Client: The target is a GIY-YIG domain-containing protein from Pseudomonadota.

Target sequence: MAFWTYMLKCADGHFYVGHSDNLEARVAAHQSGTIGGYTHCRRPVVLVWSEYFSKREEAIAAERQIKGWSRAKKRALIDGDWGLISRLARSRS

Starting nanobody sequence: QVQLVESGGGLVQAGGSLRLSCAASGSDLSYRSVGWYRQAPGKQRELVAAITGTGIIVYADSVKGRFTLSRDNAKNTVYLQMNSLKPEDTAVYYCNVALPGTYWGQGTQVTVSS

Co-folded model of the target and the binder:
Amino acid sequence: MAFWTYMLKCADGHFYVGHSDNLEARVAAHQSGTIGGYTHCRRPVVLVWSEYFSKREEAIAAERQIKGWSRAKKRALIDGDWGLISRLARSRS
Amino acid sequence: QVQLVESGGGLVQAGGSLRLSCAASGSDLSYRSVGWYRQAPGKQRELVAAITGTGIIVYADSVKGRFTLSRDNAKNTVYLQMNSLKPEDTAVYYCNVALPGTYWGQGTQVTVSS
């Protein structure tokens, strides 16, 4: 069964991180406003990054990990710039 | 538990080629972001090549045109083909999966003699 971790860019420019077993349906639900909470009042939202996992626990762990990242690391993730992500992790530690 | 095992390193003369392998167990790498990094003595670990979750492959400028990253989903293995090797490519090469968690292999030594 397939799982995804994903990132939305909200109308205020901030990033929302979540996971789902149906990425298309979850993004549509955020966009339509049927999901309350953080994204409801910050629509429109745009999917800017996602990654597939074969296990739900992996997608959940990735979500937790990315939620803890700075805006700079989240931006680098969107750009696929793993070299920058690695450099930012070293400067923080 | 994810385990990554690098292989294919060795001693080679400048201009030669090596193919590194990163075999995974405990997780399916098919659509995962996987990176090759290297660390020379006294230097910081640096990105060599990575494949993103969307399938985009990126290379460090110093290896573009010489190194090729590929993925074999049936074997759950990622490869780094290294051609036209230079002494400055000498390093321990590591395979990495950064999400979720951070998993590194043990590393494989590549030594390029002049």

Consultant: All the structures and binding effects discussed here are predicted, and none is measured.

Client: Numbering each chain sequentially, what does A98P do in the binder's CDR3?

Consultant: Predicted affinity is higher, so this variant becomes the reference, the design that later swaps build on and are compared with. Like alanine, Pro98 rests against target Trp82 and makes a backbone hydrogen bond to target Gln65. Elsewhere, binder Thr52 gains contact with target Gly80. Proline may help by stiffening the loop in a shape that already fits.

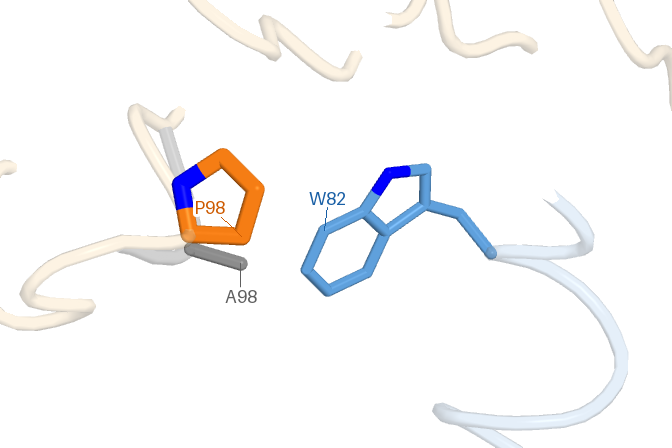
A98P beside target Trp82, with the old side chain gray, the new one orange and target residues blue. Dashes in these pictures mark polar contacts in a single prediction; the discussion ignores those that don't recur across predictions.

Client: What about P100F, in the same loop?

Consultant: Predicted binding is much weaker. Pro100 sits against target Ala61 on a helix, whereas the variant has no reliable placement on the target. Phenylalanine may be too large for the spot, and proline stays.

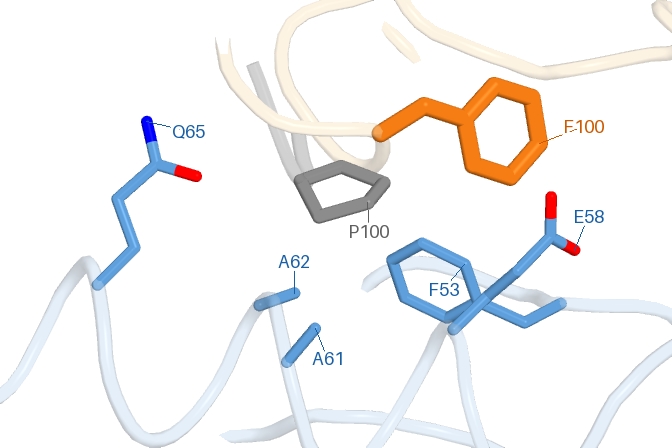
P100F laid onto the earlier design's pose, with target Phe53, Glu58, Ala61, Ala62 and Gln65.

Client: How does V58R in CDR2 fare?

Consultant: It is predicted to be advantageous and joins the reference. Valine only grazes target Gly80, Trp82 and Gly83. Arginine hydrogen-bonds to the backbone of target Asp79 and Gly80 and lies against Asp81. Its length and hydrogen-bond donors probably suit this acidic loop. The backbone of binder Arg45 also bonds to target Arg90, and binder Leu99 meets target Phe53.

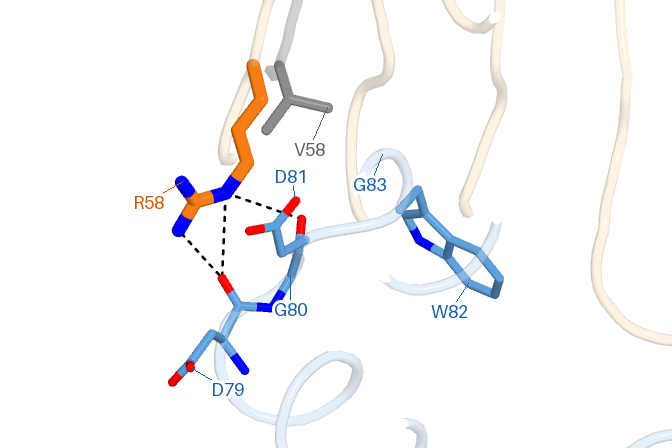
V58R with target Asp79, Gly80, Asp81, Trp82 and Gly83.

Client: And R32G in CDR1?

Consultant: Predicted affinity is far lower, so arginine is kept. Arg32 forms salt bridges with target Glu51 and Glu58 and leans on Phe53, while glycine just brushes Glu51. Hydrogen bonds from binder Gly26, Ser27 and Arg45 to target Lys55, Glu58 and Arg90, respectively, also disappear. This suggests that the paired charges help anchor the surrounding interface.

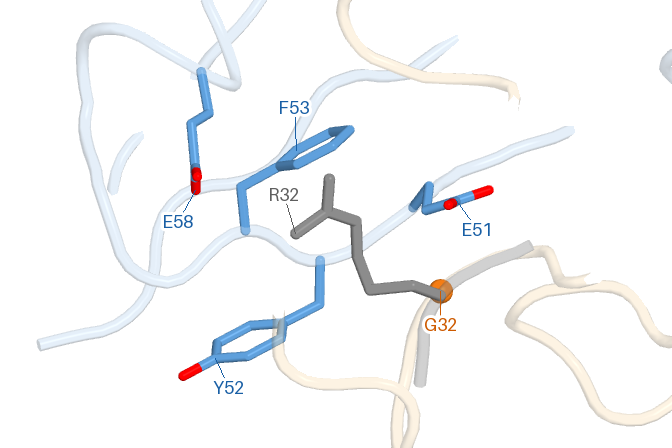
R32G with target Glu51, Tyr52, Phe53 and Glu58.

Client: What does P100F do now that the binder carries Arg58?

Consultant: The swap is again predicted to be very damaging. In the reference, Pro100 nestles among target Phe53, Glu58, Ala61 and Ala62. With phenylalanine, the complex is too uncertain for new contacts to be described.

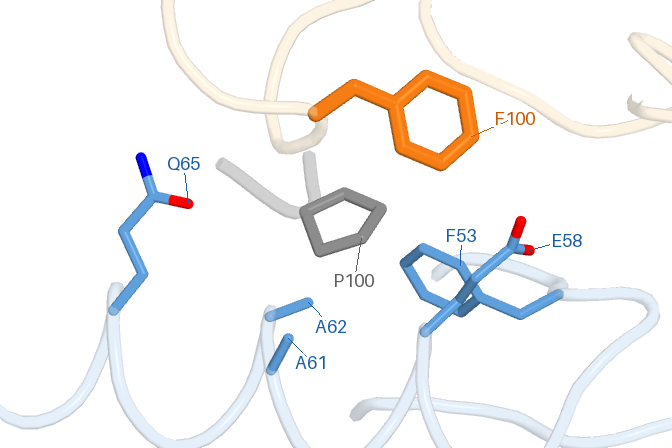
P100F with target Phe53, Glu58, Ala61, Ala62 and Gln65.

Client: What happens with S33Y in CDR1?

Consultant: Predicted binding is sharply reduced. Ser33 hydrogen-bonds to target Glu51 through both backbone and side chain, and it touches and hydrogen-bonds to target Trp82. Tyrosine keeps only the packing against Trp82. Binder Thr102 gains a bond to target Gln65, but the binder loses its Gly26 and Arg45 backbone bonds and the salt bridge from Arg32 to target Glu51. A hydroxyl on a large ring probably cannot sit where serine's does.

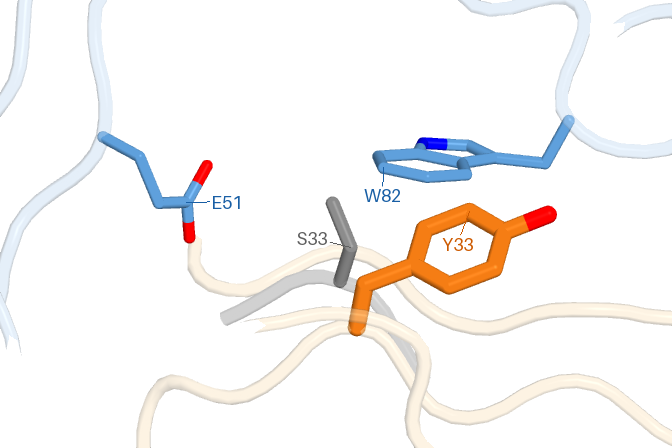
S33Y with target Glu51 and Trp82.

Client: And G53S in CDR2?

Consultant: Predicted binding is essentially unchanged, and glycine stays. Gly53 scarcely reaches target Glu51, whereas serine lies against it and hydrogen-bonds to the backbone of target Ser50. The added contacts bring no clear predicted benefit.

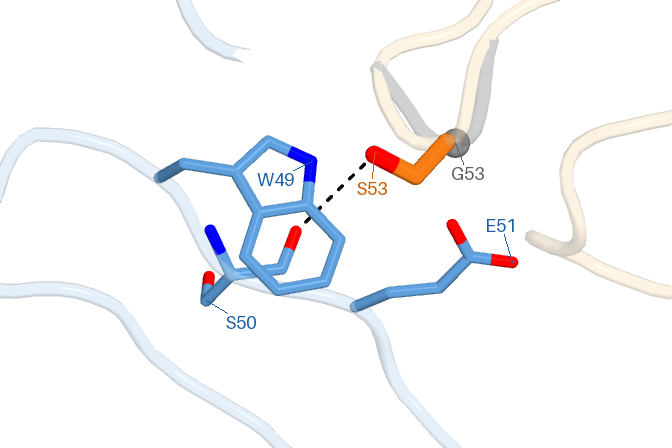
G53S with target Trp49, Ser50 and Glu51.

Client: What does T102N in CDR3 give?

Consultant: Predicted binding is improved, and Asn102 enters the reference alongside Pro98 and Arg58. Threonine has no consistent contact with the target, and asparagine only skims target Gln65. Meanwhile, binder Leu47 loses contact with target Trp82, and binder Leu99 with target Ala62. The contacts do not explain this gain.

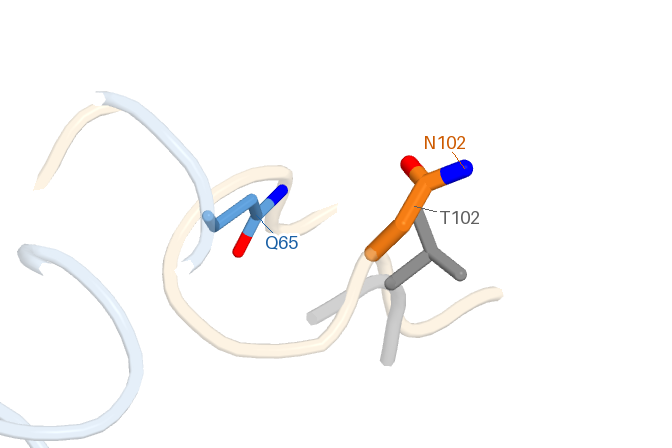
T102N with target Gln65.

Client: How does S33I compare with that reference?

Consultant: Its predicted affinity is much lower. Isoleucine keeps the backbone bond to target Glu51 and touches target Ile85, but lacks serine's side-chain bonds to Glu51 and Trp82. The binder also shifts: its Asp28, Tyr37 and Leu47 meet target Tyr52, Ala89 and Trp82, respectively, while its Leu47, Ala50 and Thr52 leave target Gly83, Trp82 and Gly80. A branched hydrocarbon seems a poor fit for this small polar site.

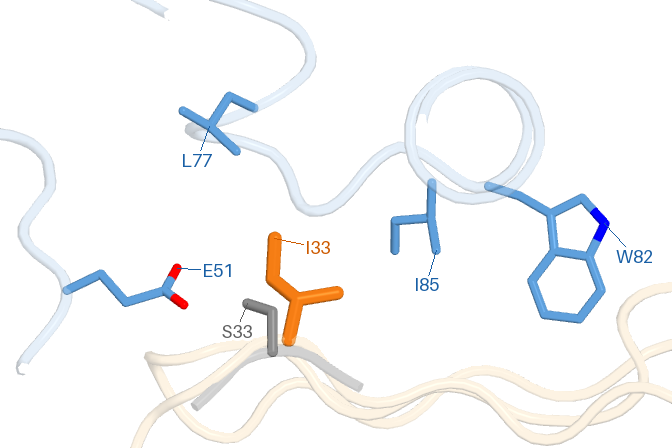
S33I with target Glu51, Leu77, Trp82 and Ile85.

Client: What about Y31G in CDR1?

Consultant: It is predicted to be tolerated, with no clear gain, so the reference keeps tyrosine. Tyr31 rests on target Tyr52, while glycine makes only glancing contact with target Glu51 and Tyr52. The aromatic contact apparently contributes little.

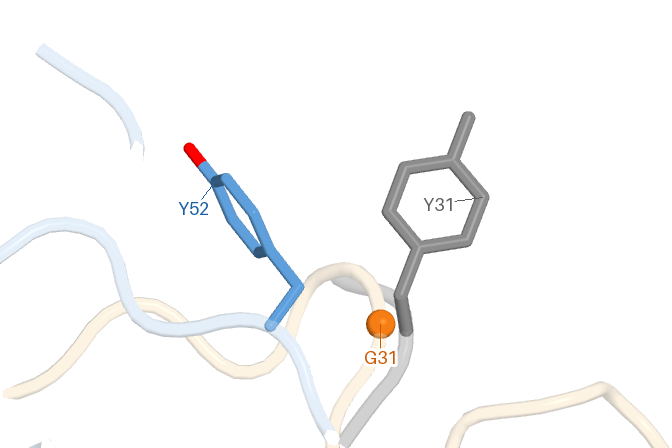
Y31G with target Tyr52.

Client: And T52Y in CDR2?

Consultant: Predicted binding is weaker, and threonine stays. Thr52 touches target Gly80. Tyrosine keeps that contact, hydrogen-bonds to the Gly80 backbone and reaches target Trp82. Binder Leu47 regains contact with Trp82, but binder Ala50 loses it. The ring may disturb the packing around the tryptophan by more than its new bond repays.

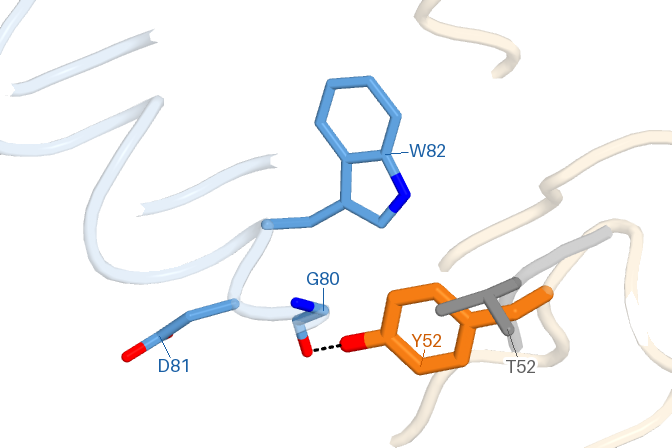
T52Y with target Gly80, Asp81 and Trp82.

Client: What is the effect of P98F in CDR3?

Consultant: Predicted binding is greatly reduced. Phenylalanine still contacts target Trp82 and adds Trp69, but loses proline's backbone bond to target Gln65. Binder Gly53 gains a backbone bond to target Glu51, and binder Leu99 touches target Ala62. However, CDR1 loses the Gly26 and Ser27 hydrogen bonds and the Arg32 salt bridge to target Glu51. Since alanine and proline both keep the Gln65 bond, the position probably needs a compact residue.

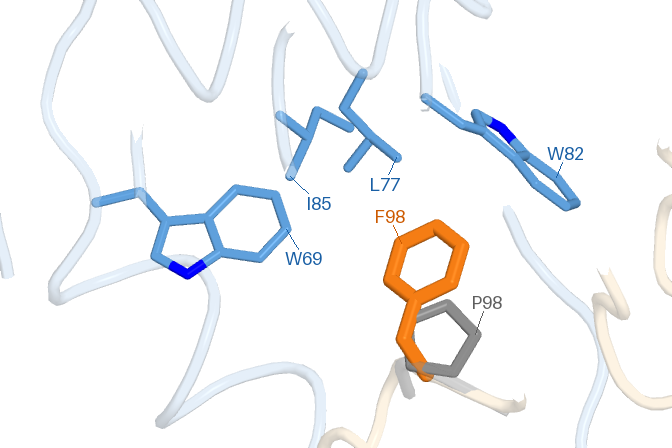
P98F with target Trp69, Leu77, Trp82 and Ile85.

Client: And P100F with Asn102 present in the binder?

Consultant: Predicted affinity is far lower here too. This time phenylalanine is placed against the same target residues as proline, Phe53, Glu58, Ala61 and Ala62, and adds a backbone bond to target Gln65. But binder Leu99 and Gly101 lose their contacts with Gln65, and binder Gly26 loses its bond to target Lys55. Making room for the ring appears to unsettle its neighbors.

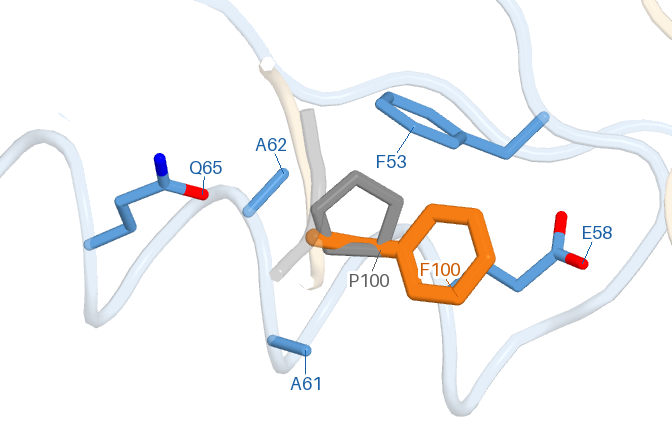
P100F with target Phe53, Glu58, Ala61, Ala62 and Gln65.

Client: How does A50G in CDR2 turn out?

Consultant: It is predicted to be severely damaging. The Ala50 methyl group presses against target Trp82, and glycine has no lasting contact with the target. That small hydrophobic contact may matter a great deal, though glycine could also loosen the binder's backbone.

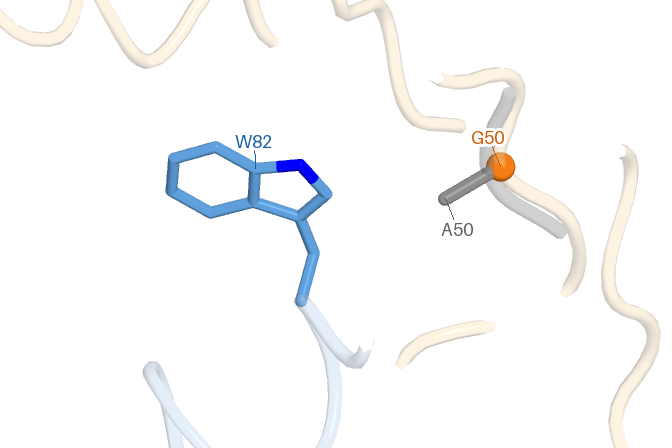
A50G with target Trp82.

Client: What about S33K in CDR1?

Consultant: The variant has much weaker predicted binding. Lysine touches target Trp82 but makes none of serine's hydrogen bonds and, despite its charge, forms no salt bridge with target Glu51. Binder Arg32 loses its own bridge to Glu51, and binder Gly26 and Ser27 lose their hydrogen bonds. As with tyrosine and isoleucine, the likely cause is extra bulk replacing a well-placed hydroxyl.

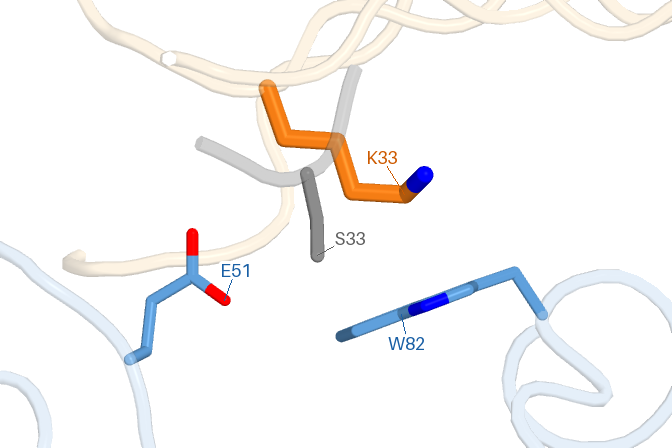
S33K with target Glu51 and Trp82.

Client: And R32H, next door?

Consultant: Predicted binding is strongly reduced. No dependable arrangement of the complex emerges, so it is unclear what would replace arginine's contacts with target Glu51, Phe53 and Glu58. Histidine is shorter and mostly uncharged at neutral pH, so it probably cannot bridge the glutamates.

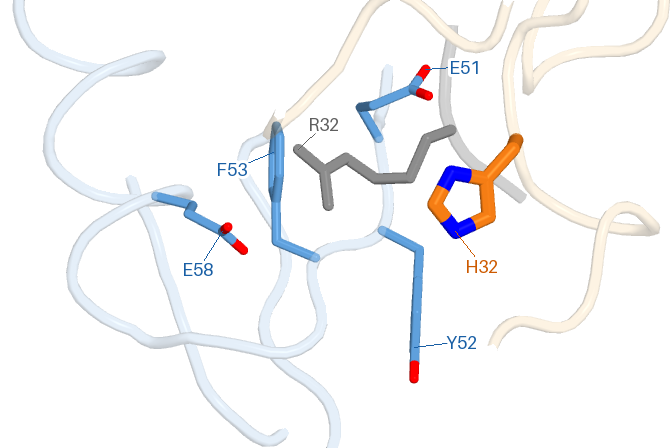
R32H with target Glu51, Tyr52, Phe53 and Glu58.

Client: What does R32Y do there?

Consultant: Predicted affinity is much lower, and Arg32 remains. Tyrosine lies against target Tyr52, Phe53 and Glu58 and hydrogen-bonds to Ser54 and Glu58, while binder Leu99 gains contact with target Ala62. The salt bridges are gone, however. Together with glycine and histidine, this suggests that the site needs a positive charge on a long side chain.

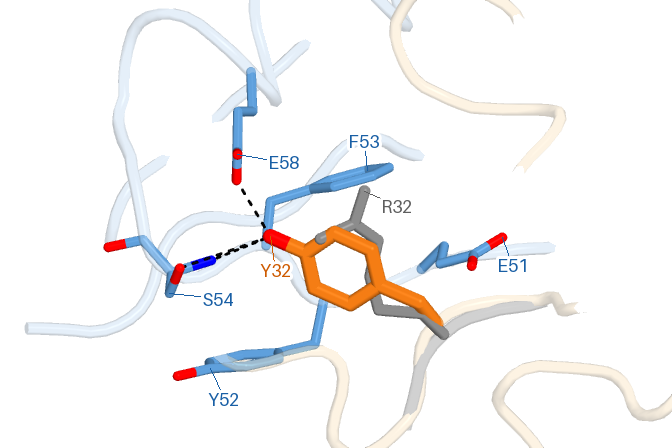
R32Y with target Glu51, Tyr52, Phe53, Ser54 and Glu58.

Client: How about L29I in CDR1?

Consultant: Predicted binding is about the same, so leucine stays. Neither side chain keeps up a contact with the target, which probably explains why exchanging these similar hydrophobic residues matters little.

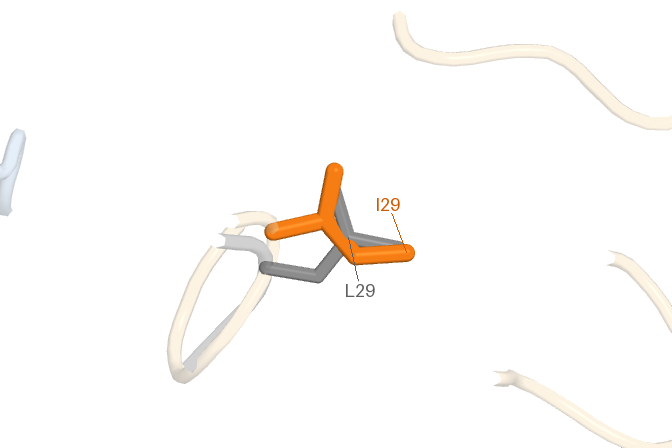
L29I, with no target residue close enough to be drawn.

Client: Which design is best overall?

Consultant: It is the reference carrying V58R+A98P+T102N, whose predicted binding is far stronger than the starting nanobody's and whose interface is modelled with confidence.

Its sequence: QVQLVESGGGLVQAGGSLRLSCAASGSDLSYRSVGWYRQAPGKQRELVAAITGTGIIRYADSVKGRFTLSRDNAKNTVYLQMNSLKPEDTAVYYCNVPLPGNYWGQGTQVTVSS

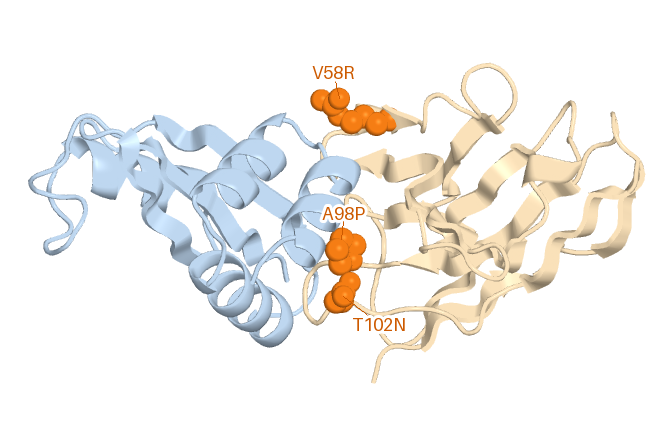
The whole final complex, with the target pale blue, the binder pale orange and the side chains changed by V58R+A98P+T102N as orange spheres.

Client: What does this target want from a binder?

Consultant: In CDR1, the predictions favor arginine at 32, bridging target Glu51 and Glu58, and a small serine at 33, bonding to target Glu51 and Trp82. Binder Gly26 and Ser27 add hydrogen bonds to target Lys55 and Glu58. Around target Trp82 and its neighboring loop, the preference is for the binder's compact Ala50, Thr52 and Pro98, with a long Arg58 reaching the backbone of target Asp79 and Gly80.

In CDR3, the favored design sets Pro100 against the target helix at Ala61 and Ala62, while the Pro98 and Gly101 backbones bond to target Gln65. Binder Leu99 fills a largely hydrophobic patch including target Trp49, Phe53, Ile66, Trp69 and Trp82, although no swap tests it. Asparagine is favored at binder position 102 for unclear reasons, and positions 29, 31 and 53 tolerate the swaps tried.

The predictions argue against bulky residues at binder positions 33, 52, 98 and 100, against removing the methyl group at 50, and against giving up the charge at 32, even when the replacement makes new contacts of its own.